# Fitting a helical minibinder to a beta-barrel wall

A sheet covered in leucine, valine and phenylalanine poses an awkward chemical problem. It offers plenty of oily surface to bury, but few polar side chains to tell a partner exactly where to sit. Our target, an outer membrane protein beta-barrel domain protein from Calidithermus, presents just such a site.

Target sequence: MRPYLVLLALLWGMASAQSYEPNRLFVGAGLDFNWLAGSSYPSLTFQAGDYDLFGSLGLRAHVGFGQGSVGFFEFGLHALSALGQGRFFPYGGGGVGVIFGGGVALWGLEGVAGAEFFVNPALSIGAEIAPSLYLANGSAVLGFRLRLGPNLR

The starting binder is a helical miniprotein of 91 residues that meets the target with helices 1, 2 and 5.

Starting sequence: SPRARRLYDMAKRLHRMLFGDEDSFLYHFFLGFVAFVAGSQDLLDEAMEKADESQGPDAELSRYIVRAFKSLAAGDSLSKLFDFINYFFSN

Here is the predicted structure of the unmutated complex.
């Protein structure tokens, strides 16, 4: 028996039952931990979006920069679905991205899964993972991103 | 639009909460990005005025990124974006 799963489900249920009802417009910032093409590196990102832009489907843009073996600059556009509406605010989706660095540009697809925990109705701390597949000179490169940071609603 | 102004003001608040500074590359980058995403020419012009007034150590980098956001929003070529990218990696 995995009692930790039951506990997590109960905590999720209790947190989701709180009547926060956060605004669907948001801005945020994130400290990212990235793995791409066998390298790991930090980056700083900013995001803005609206979870209700197309009814139950939202849109988020993000932009950022960081330093791996070289400096880089990134953009992304994600479709997101809110999976909750309380103090615990899970979400998921996917989209496209582009990364500029080292004299090259990569573009690819990203999956997104994350959650926000609201400290108060206007401020949350988010955690997110984003597996990715980027194209480089006719081959595909697997990536992964972990993002932590605050959002305002 | 009121929605665009709300996003922009939220971005100012978040940056102030995290960094406290209102004349840094991060400030201009974040505000320019949000003005672009919100699709507001008035806010992009406001962001550009702030970047033009910048006296911080990264003032030129800030002007490049906000100029790039304005150019993208206007439907111009990608040349201003590449100008920023080249400047960023040269400095």
């Amino acid at each position: 028996m995995r009692p930790y799963l039951v506990l997590l489900a109960l905590l999720w249920g209790m947190a989701s039952a709180q009547s926060y009802e956060p605004n669907r417009l948001f801005v945020g910032a994130g400290l990212d931990f990235n793995w791409l093409a066998g390298s790991s590196y930090p980056s700083l990102t900013f995001q803005a979006g609206d979870y209700d832009l197309f009814g139950s489907l939202g849109l988020r843009a993000h932009v950022g920069f960081g330093q791996g073996s070289v400096g880089f600059f990134e953009f992304g556009l994600h479709a997101l679905s809110a999976l909750g509406q309380g103090r615990f605010f899970p979400y998921g989706g996917g989209g496209v991205g582009v990364i500029f660095g080292g004299g090259v540009a990569l573009w690819g697809l990203e999956g997104v899964a994350g959650a926000e925990f609201f400290v108060n109705p206007a401020l949350s701390i988010g955690a997110e993972i984003a597996p990715s597949l980027y194209l480089a000179n006719g081959s595909a490169v697997l990536g992964f991103r972990l993002r932590l940071g605050p959002n305002l609603r | 639009s009121p929605r665009a102004r709300r996003l922009y003001d939220m971005a100012k608040r978040l940056h102030r909460m995290l960094f406290g500074d209102e004349d840094s590359f991060l400030y201009h980058f974040f505000l320019g990005f949000v003005a672009f995403v919100a699709g507001s020419q008035d806010l992009l012009d406001e962001a550009m005025e702030k970047a033009d007034e910048s006296q911080g150590p990264d003032a030129e980098l800030s002007r490049y990124i906000v100029r790039a956001f304005k150019s993208l929003a206007a439907g111009d070529s990608l040349s201003k974006l590449f100008d920023f990218i080249n400047y960023f990696f040269s400095n």

All structures and binding outcomes here come from computation, and none has been measured. Each variant makes a swap in the working design, meaning the best binder so far, and is judged against it.

## Helices 2 and 5, and the scaffold around them

After Leu44Gln, the binder is predicted to hold the target far more loosely than the working design does. Binder Leu44, on helix 3, has no stable contact with the target, yet with glutamine there the binder cannot be placed reliably. One plausible reading is that a polar amide disrupts the binder's own hydrophobic packing.

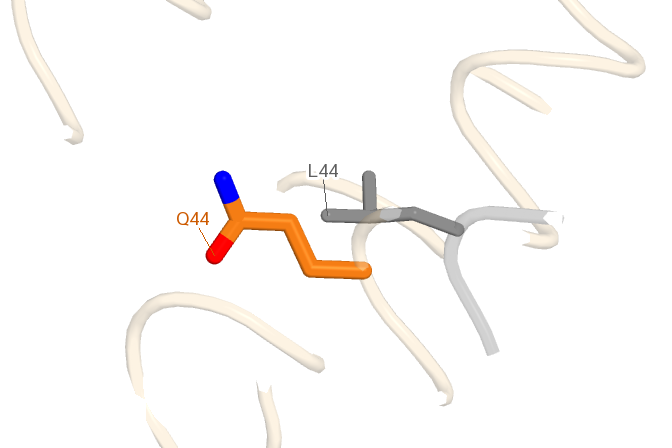
Leu44Gln, with the old side chain gray and the new one orange; target residues, blue in these close-ups, are too distant to appear here. Here and below, any dashes link polar atoms that lie close in one sampled model; the text counts only contacts that most of the models share.

Leu26Pro roughly matches the working design in predicted binding and is not kept. Binder Leu26, on helix 2, lies against target Leu44, Phe46 and Phe65, and proline gives up only Phe65. Proline often disturbs helices, but this spot appears to tolerate it.

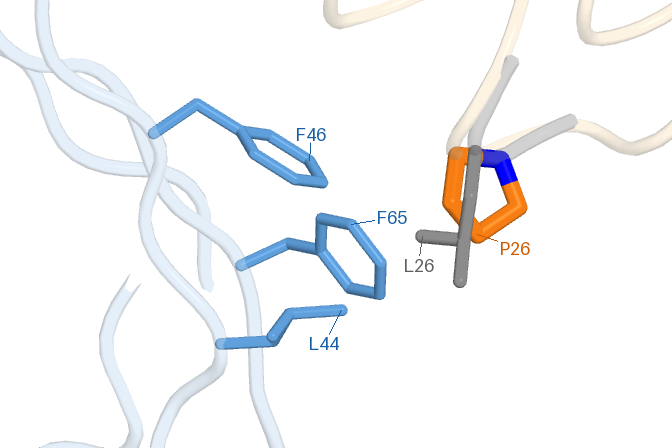
Leu26Pro beside target Leu44, Phe46 and Phe65.

The computed effect of Phe84Trp is about neutral, so phenylalanine stays. The original ring on helix 5 rests on target Phe73, while tryptophan finds no lasting partner. Meanwhile, binder Phe82 picks up target Phe100 and binder Phe89 picks up target Phe73, which may offset the loss.

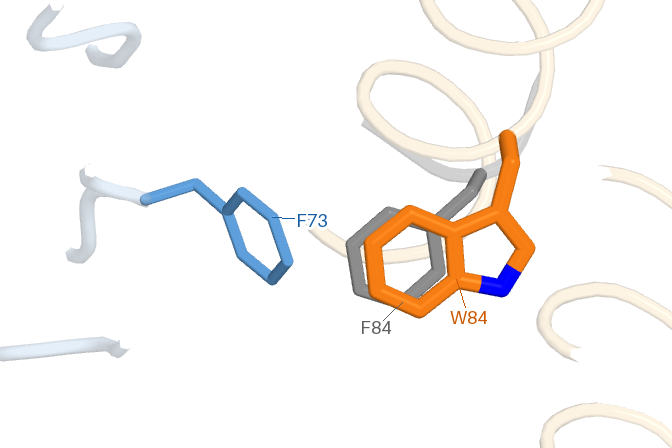
Phe84Trp with target Phe73.

In this binder, Ala47Leu boosts predicted binding, and the variant becomes the working design. Neither alanine nor leucine at this helix 3 position keeps in contact with the target, so the contacts do not explain the gain. The larger side chain might steady the binder's fold.

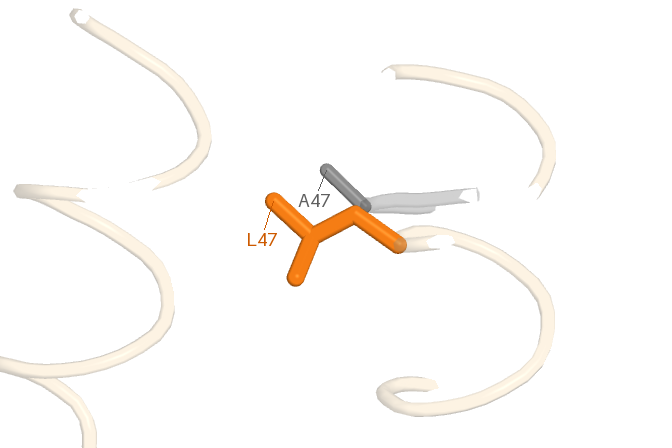
Ala47Leu, with no target residue near enough to draw.

## Along helix 1

With Leu18Ala, the modelled grip is far weaker than the working design's. Binder Leu18 sits against target Pro150, and alanine loses that contact. A lone methyl group is probably too short to reach the proline's nonpolar ring, and leucine is retained.

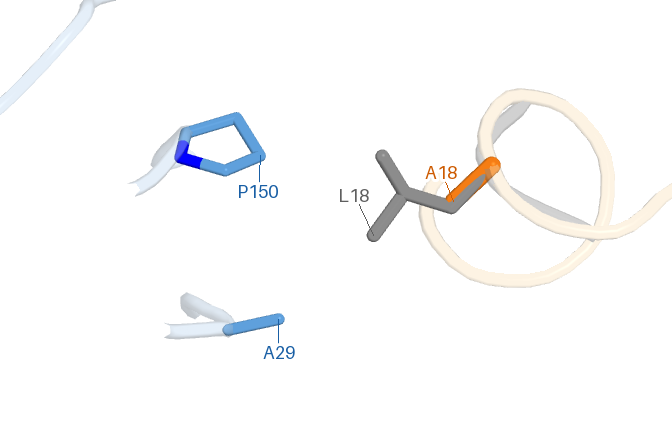
Leu18Ala near target Ala29 and Pro150.

Arg3Leu is predicted to underperform the working design by a wide margin. Binder Arg3 both leans on target Leu25 and forms a salt bridge with target Asp50. Leucine preserves only the nonpolar contact. Elsewhere, binder Arg6 and Leu7 leave target Leu25, binder Leu14 leaves target Leu152, and binder Arg6 ends up near the like charge of target Arg24. The salt bridge may therefore help align the whole helix.

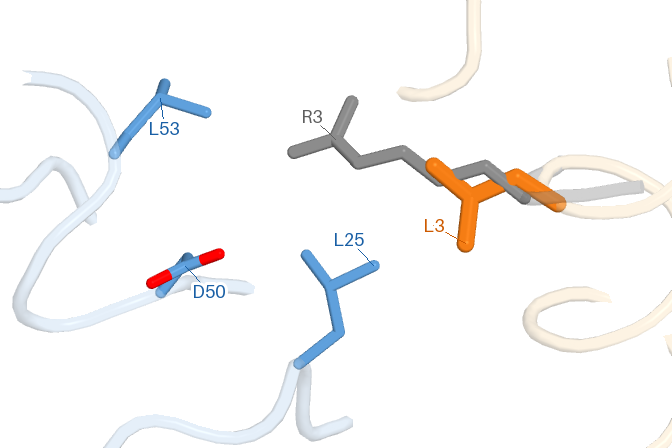
Arg3Leu with target Leu25, Asp50 and Leu53.

The expected effect of Met10Trp on binding is strongly unfavorable. Binder Met10 nestles against target Phe26, Val27 and Arg153, whereas the tryptophan variant has no dependable bound arrangement. A flexible methionine can presumably follow a surface that a broad, rigid indole cannot. The working design still carries only Ala47Leu.

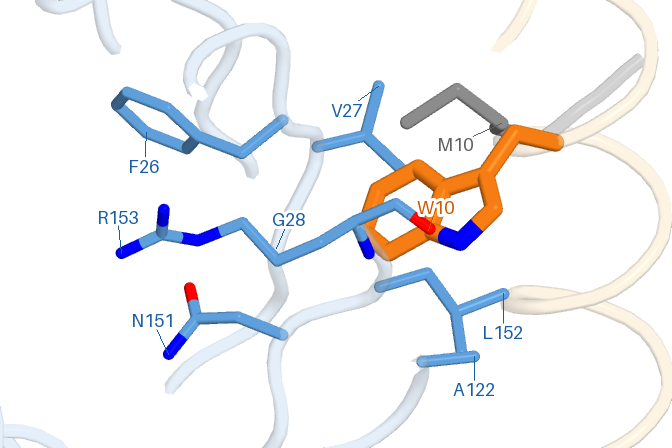
Met10Trp laid onto the earlier design's pose, with target residues including Phe26, Val27, Leu152 and Arg153.

## Around target Phe65 and Pro150

Phe25Leu reduces predicted binding and is set aside. Binder Phe25, on helix 2, touches target Phe65, but leucine makes no consistent contact. The reach and flat face of the aromatic ring probably help it meet its partner.

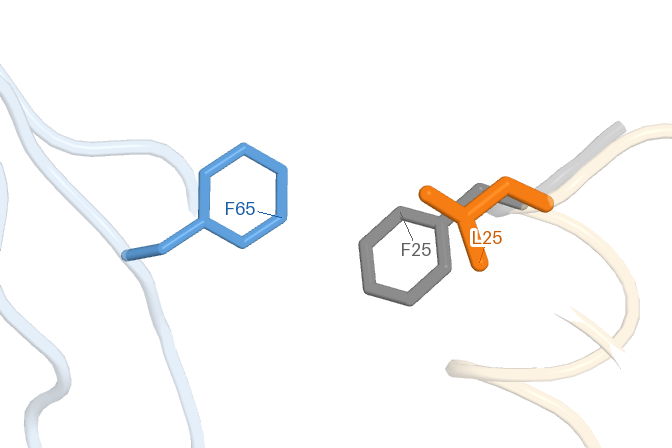
Phe25Leu beside target Phe65.

After Leu26Met, the binder is expected to hold on more loosely than the working design. Methionine keeps target Leu44 and Phe46 but loses Phe65. Proline has the same partners without the penalty, so contacts alone cannot account for this result. The cost of ordering a long, flexible side chain may contribute.

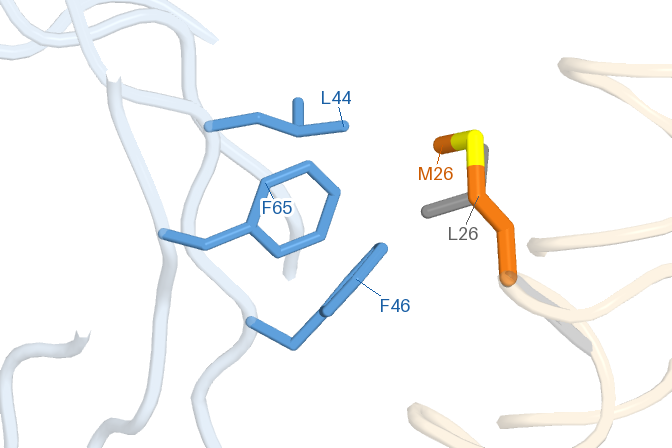
Leu26Met with target Leu44, Phe46 and Phe65.

Leu26Thr outperforms the working design in modelled binding and is carried forward with Ala47Leu. Threonine stays against target Phe65 while letting go of target Leu44 and Phe46, so the gain is not a matter of touching more. Taken with proline and methionine, it suggests that this position has little use for side-chain length and may suit something compact that still meets Phe65.

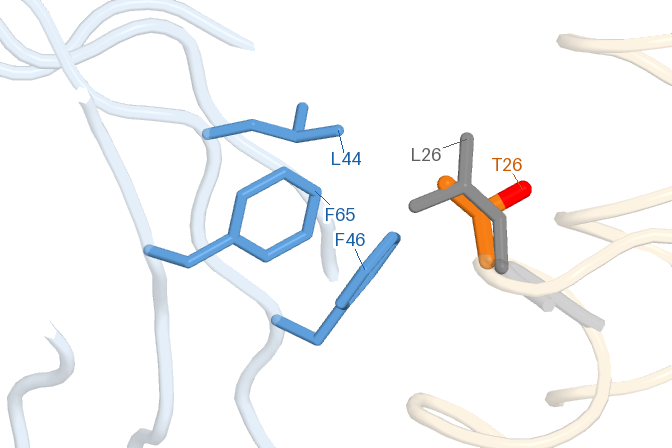
Leu26Thr with target Leu44, Phe46 and Phe65.

Back on helix 1, Leu18Ile has essentially no effect on computed binding, and leucine stays. Isoleucine touches target Pro150 just as leucine does. Set beside the alanine variant, this implies that sufficient hydrophobic bulk matters more here than where the side chain branches.

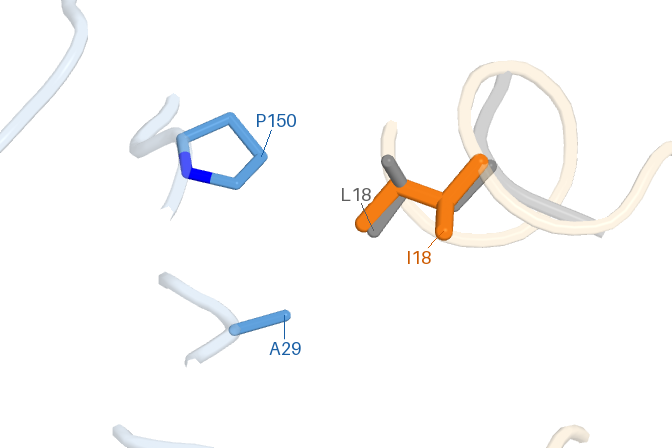
Leu18Ile near target Ala29 and Pro150.

## The middle of the sheet and its rim

In this binder, Phe33Leu sharply reduces predicted binding. Binder Phe33, on helix 2, spans target Phe46 and Gln47 on one strand and Ala61, His62 and Val63 on another. With leucine, no trustworthy placement emerges. Being hydrophobic is apparently not enough, and the broad ring may be needed to cover both strands.

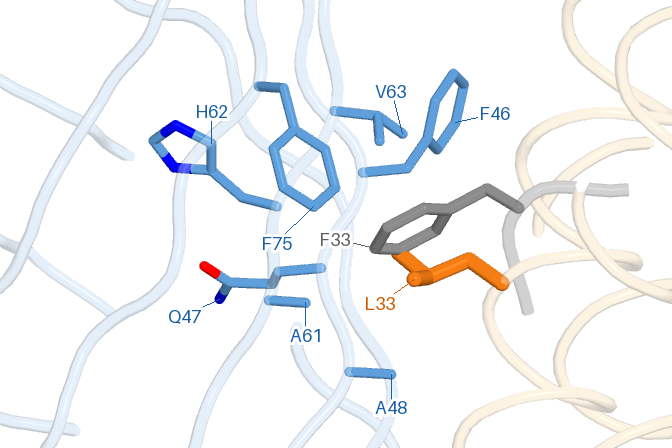
Phe33Leu among target Phe46, Gln47, Ala48, Ala61, His62, Val63 and Phe75.

After Phe89Gln, the binder is predicted to hold on more tightly, and the swap joins the working design. Binder Phe89, on helix 5, rests against target Gly71 and Phe73. Glutamine instead forms a hydrogen bond to the backbone of Gly71, while binder Thr26 gains contact with target Phe46. Glycine has no side chain to shield its backbone, so a polar partner may suit this spot better than a ring.

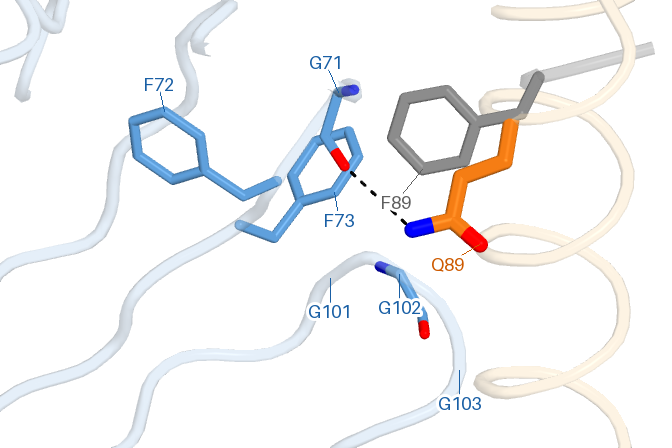
Phe89Gln with target Gly71, Phe72, Phe73 and Gly101 through Gly103.

Phe33Trp falls far short of the working design in predicted binding. Tryptophan keeps target Ala61, His62 and Val63 and reaches Phe75, but abandons Phe46, Gln47 and Ala48, all of which phenylalanine covers in the working design. Binder Met17 gains target Leu152, while binder Leu7 loses target Val27. The larger ring seems to sit off center, with effects that extend to helix 1.

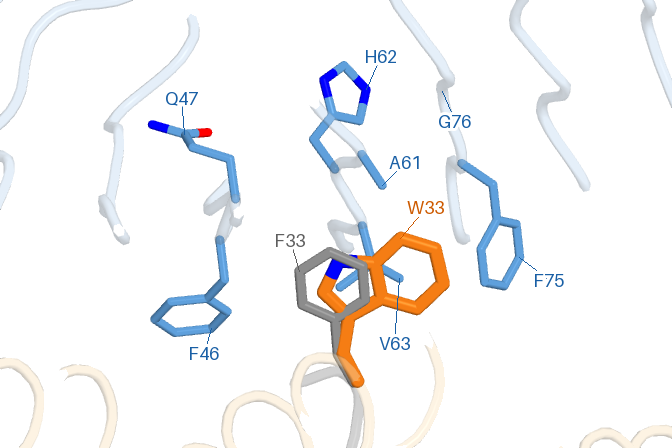
Phe33Trp with target residues including Phe46, Gln47, Ala61, His62, Val63 and Phe75.

The modelled effect of Phe33Tyr on binding is strongly unfavorable. Tyrosine stays against target Ala61, His62 and Val63 and forms hydrogen bonds to the backbones of Ala61 and His62. Yet it too leaves target Phe46, Gln47 and Ala48, and binder Leu7 again loses target Val27. New hydrogen bonds apparently cannot repay the loss of packing across a neighboring strand.

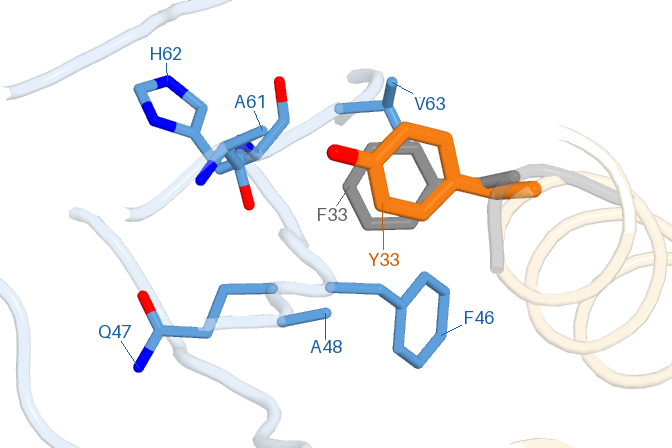
Phe33Tyr with target Phe46, Gln47, Ala48, Ala61, His62 and Val63.

## The interface as a whole

The best design overall carries Leu26Thr/Ala47Leu/Phe89Gln. It is predicted to bind far better than the starting design, and its interface is modelled with confidence.

Final sequence: SPRARRLYDMAKRLHRMLFGDEDSFTYHFFLGFVAFVAGSQDLLDELMEKADESQGPDAELSRYIVRAFKSLAAGDSLSKLFDFINYFQSN

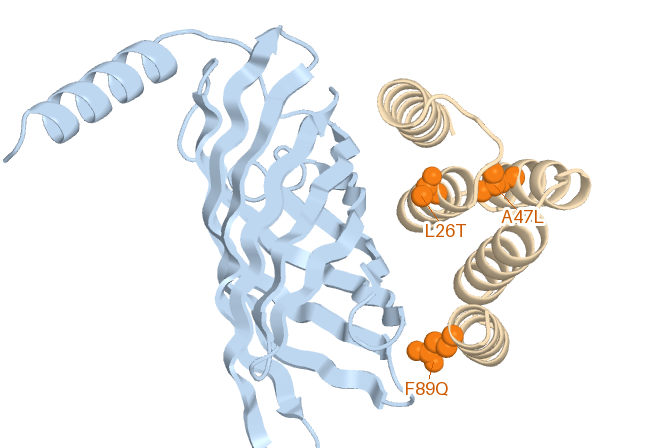
The final complex, with the target pale blue, the binder pale orange and the side chains that differ from the start as orange spheres.

The predictions favor a broad hydrophobic face with a few well-placed polar groups. On binder helix 2, they favor phenylalanine at position 33 to span the strands and at position 25 to meet target Phe65, with a compact threonine at 26. Binder Phe29 and Phe30 also lie on the sheet, as does Leu14 of helix 1, though no variant tests them. Helix 1 does best with Arg3 opposite target Asp50, a pliable Met10, and leucine or isoleucine at 18 against target Pro150. On helix 5, position 84 accepts phenylalanine or tryptophan, while 89 favors a glutamine that reaches the backbone of target Gly71. Away from the target, helix 3 favors leucine at both 44 and 47.

The swaps to avoid, by these predictions, are those that remove the charge at binder position 3, put a bulky ring at 10, shorten 18, drop the ring at 25, place methionine at 26 or make 44 polar. At position 33, even the seemingly conservative choices of leucine, tyrosine and tryptophan are all expected to cost a great deal of binding.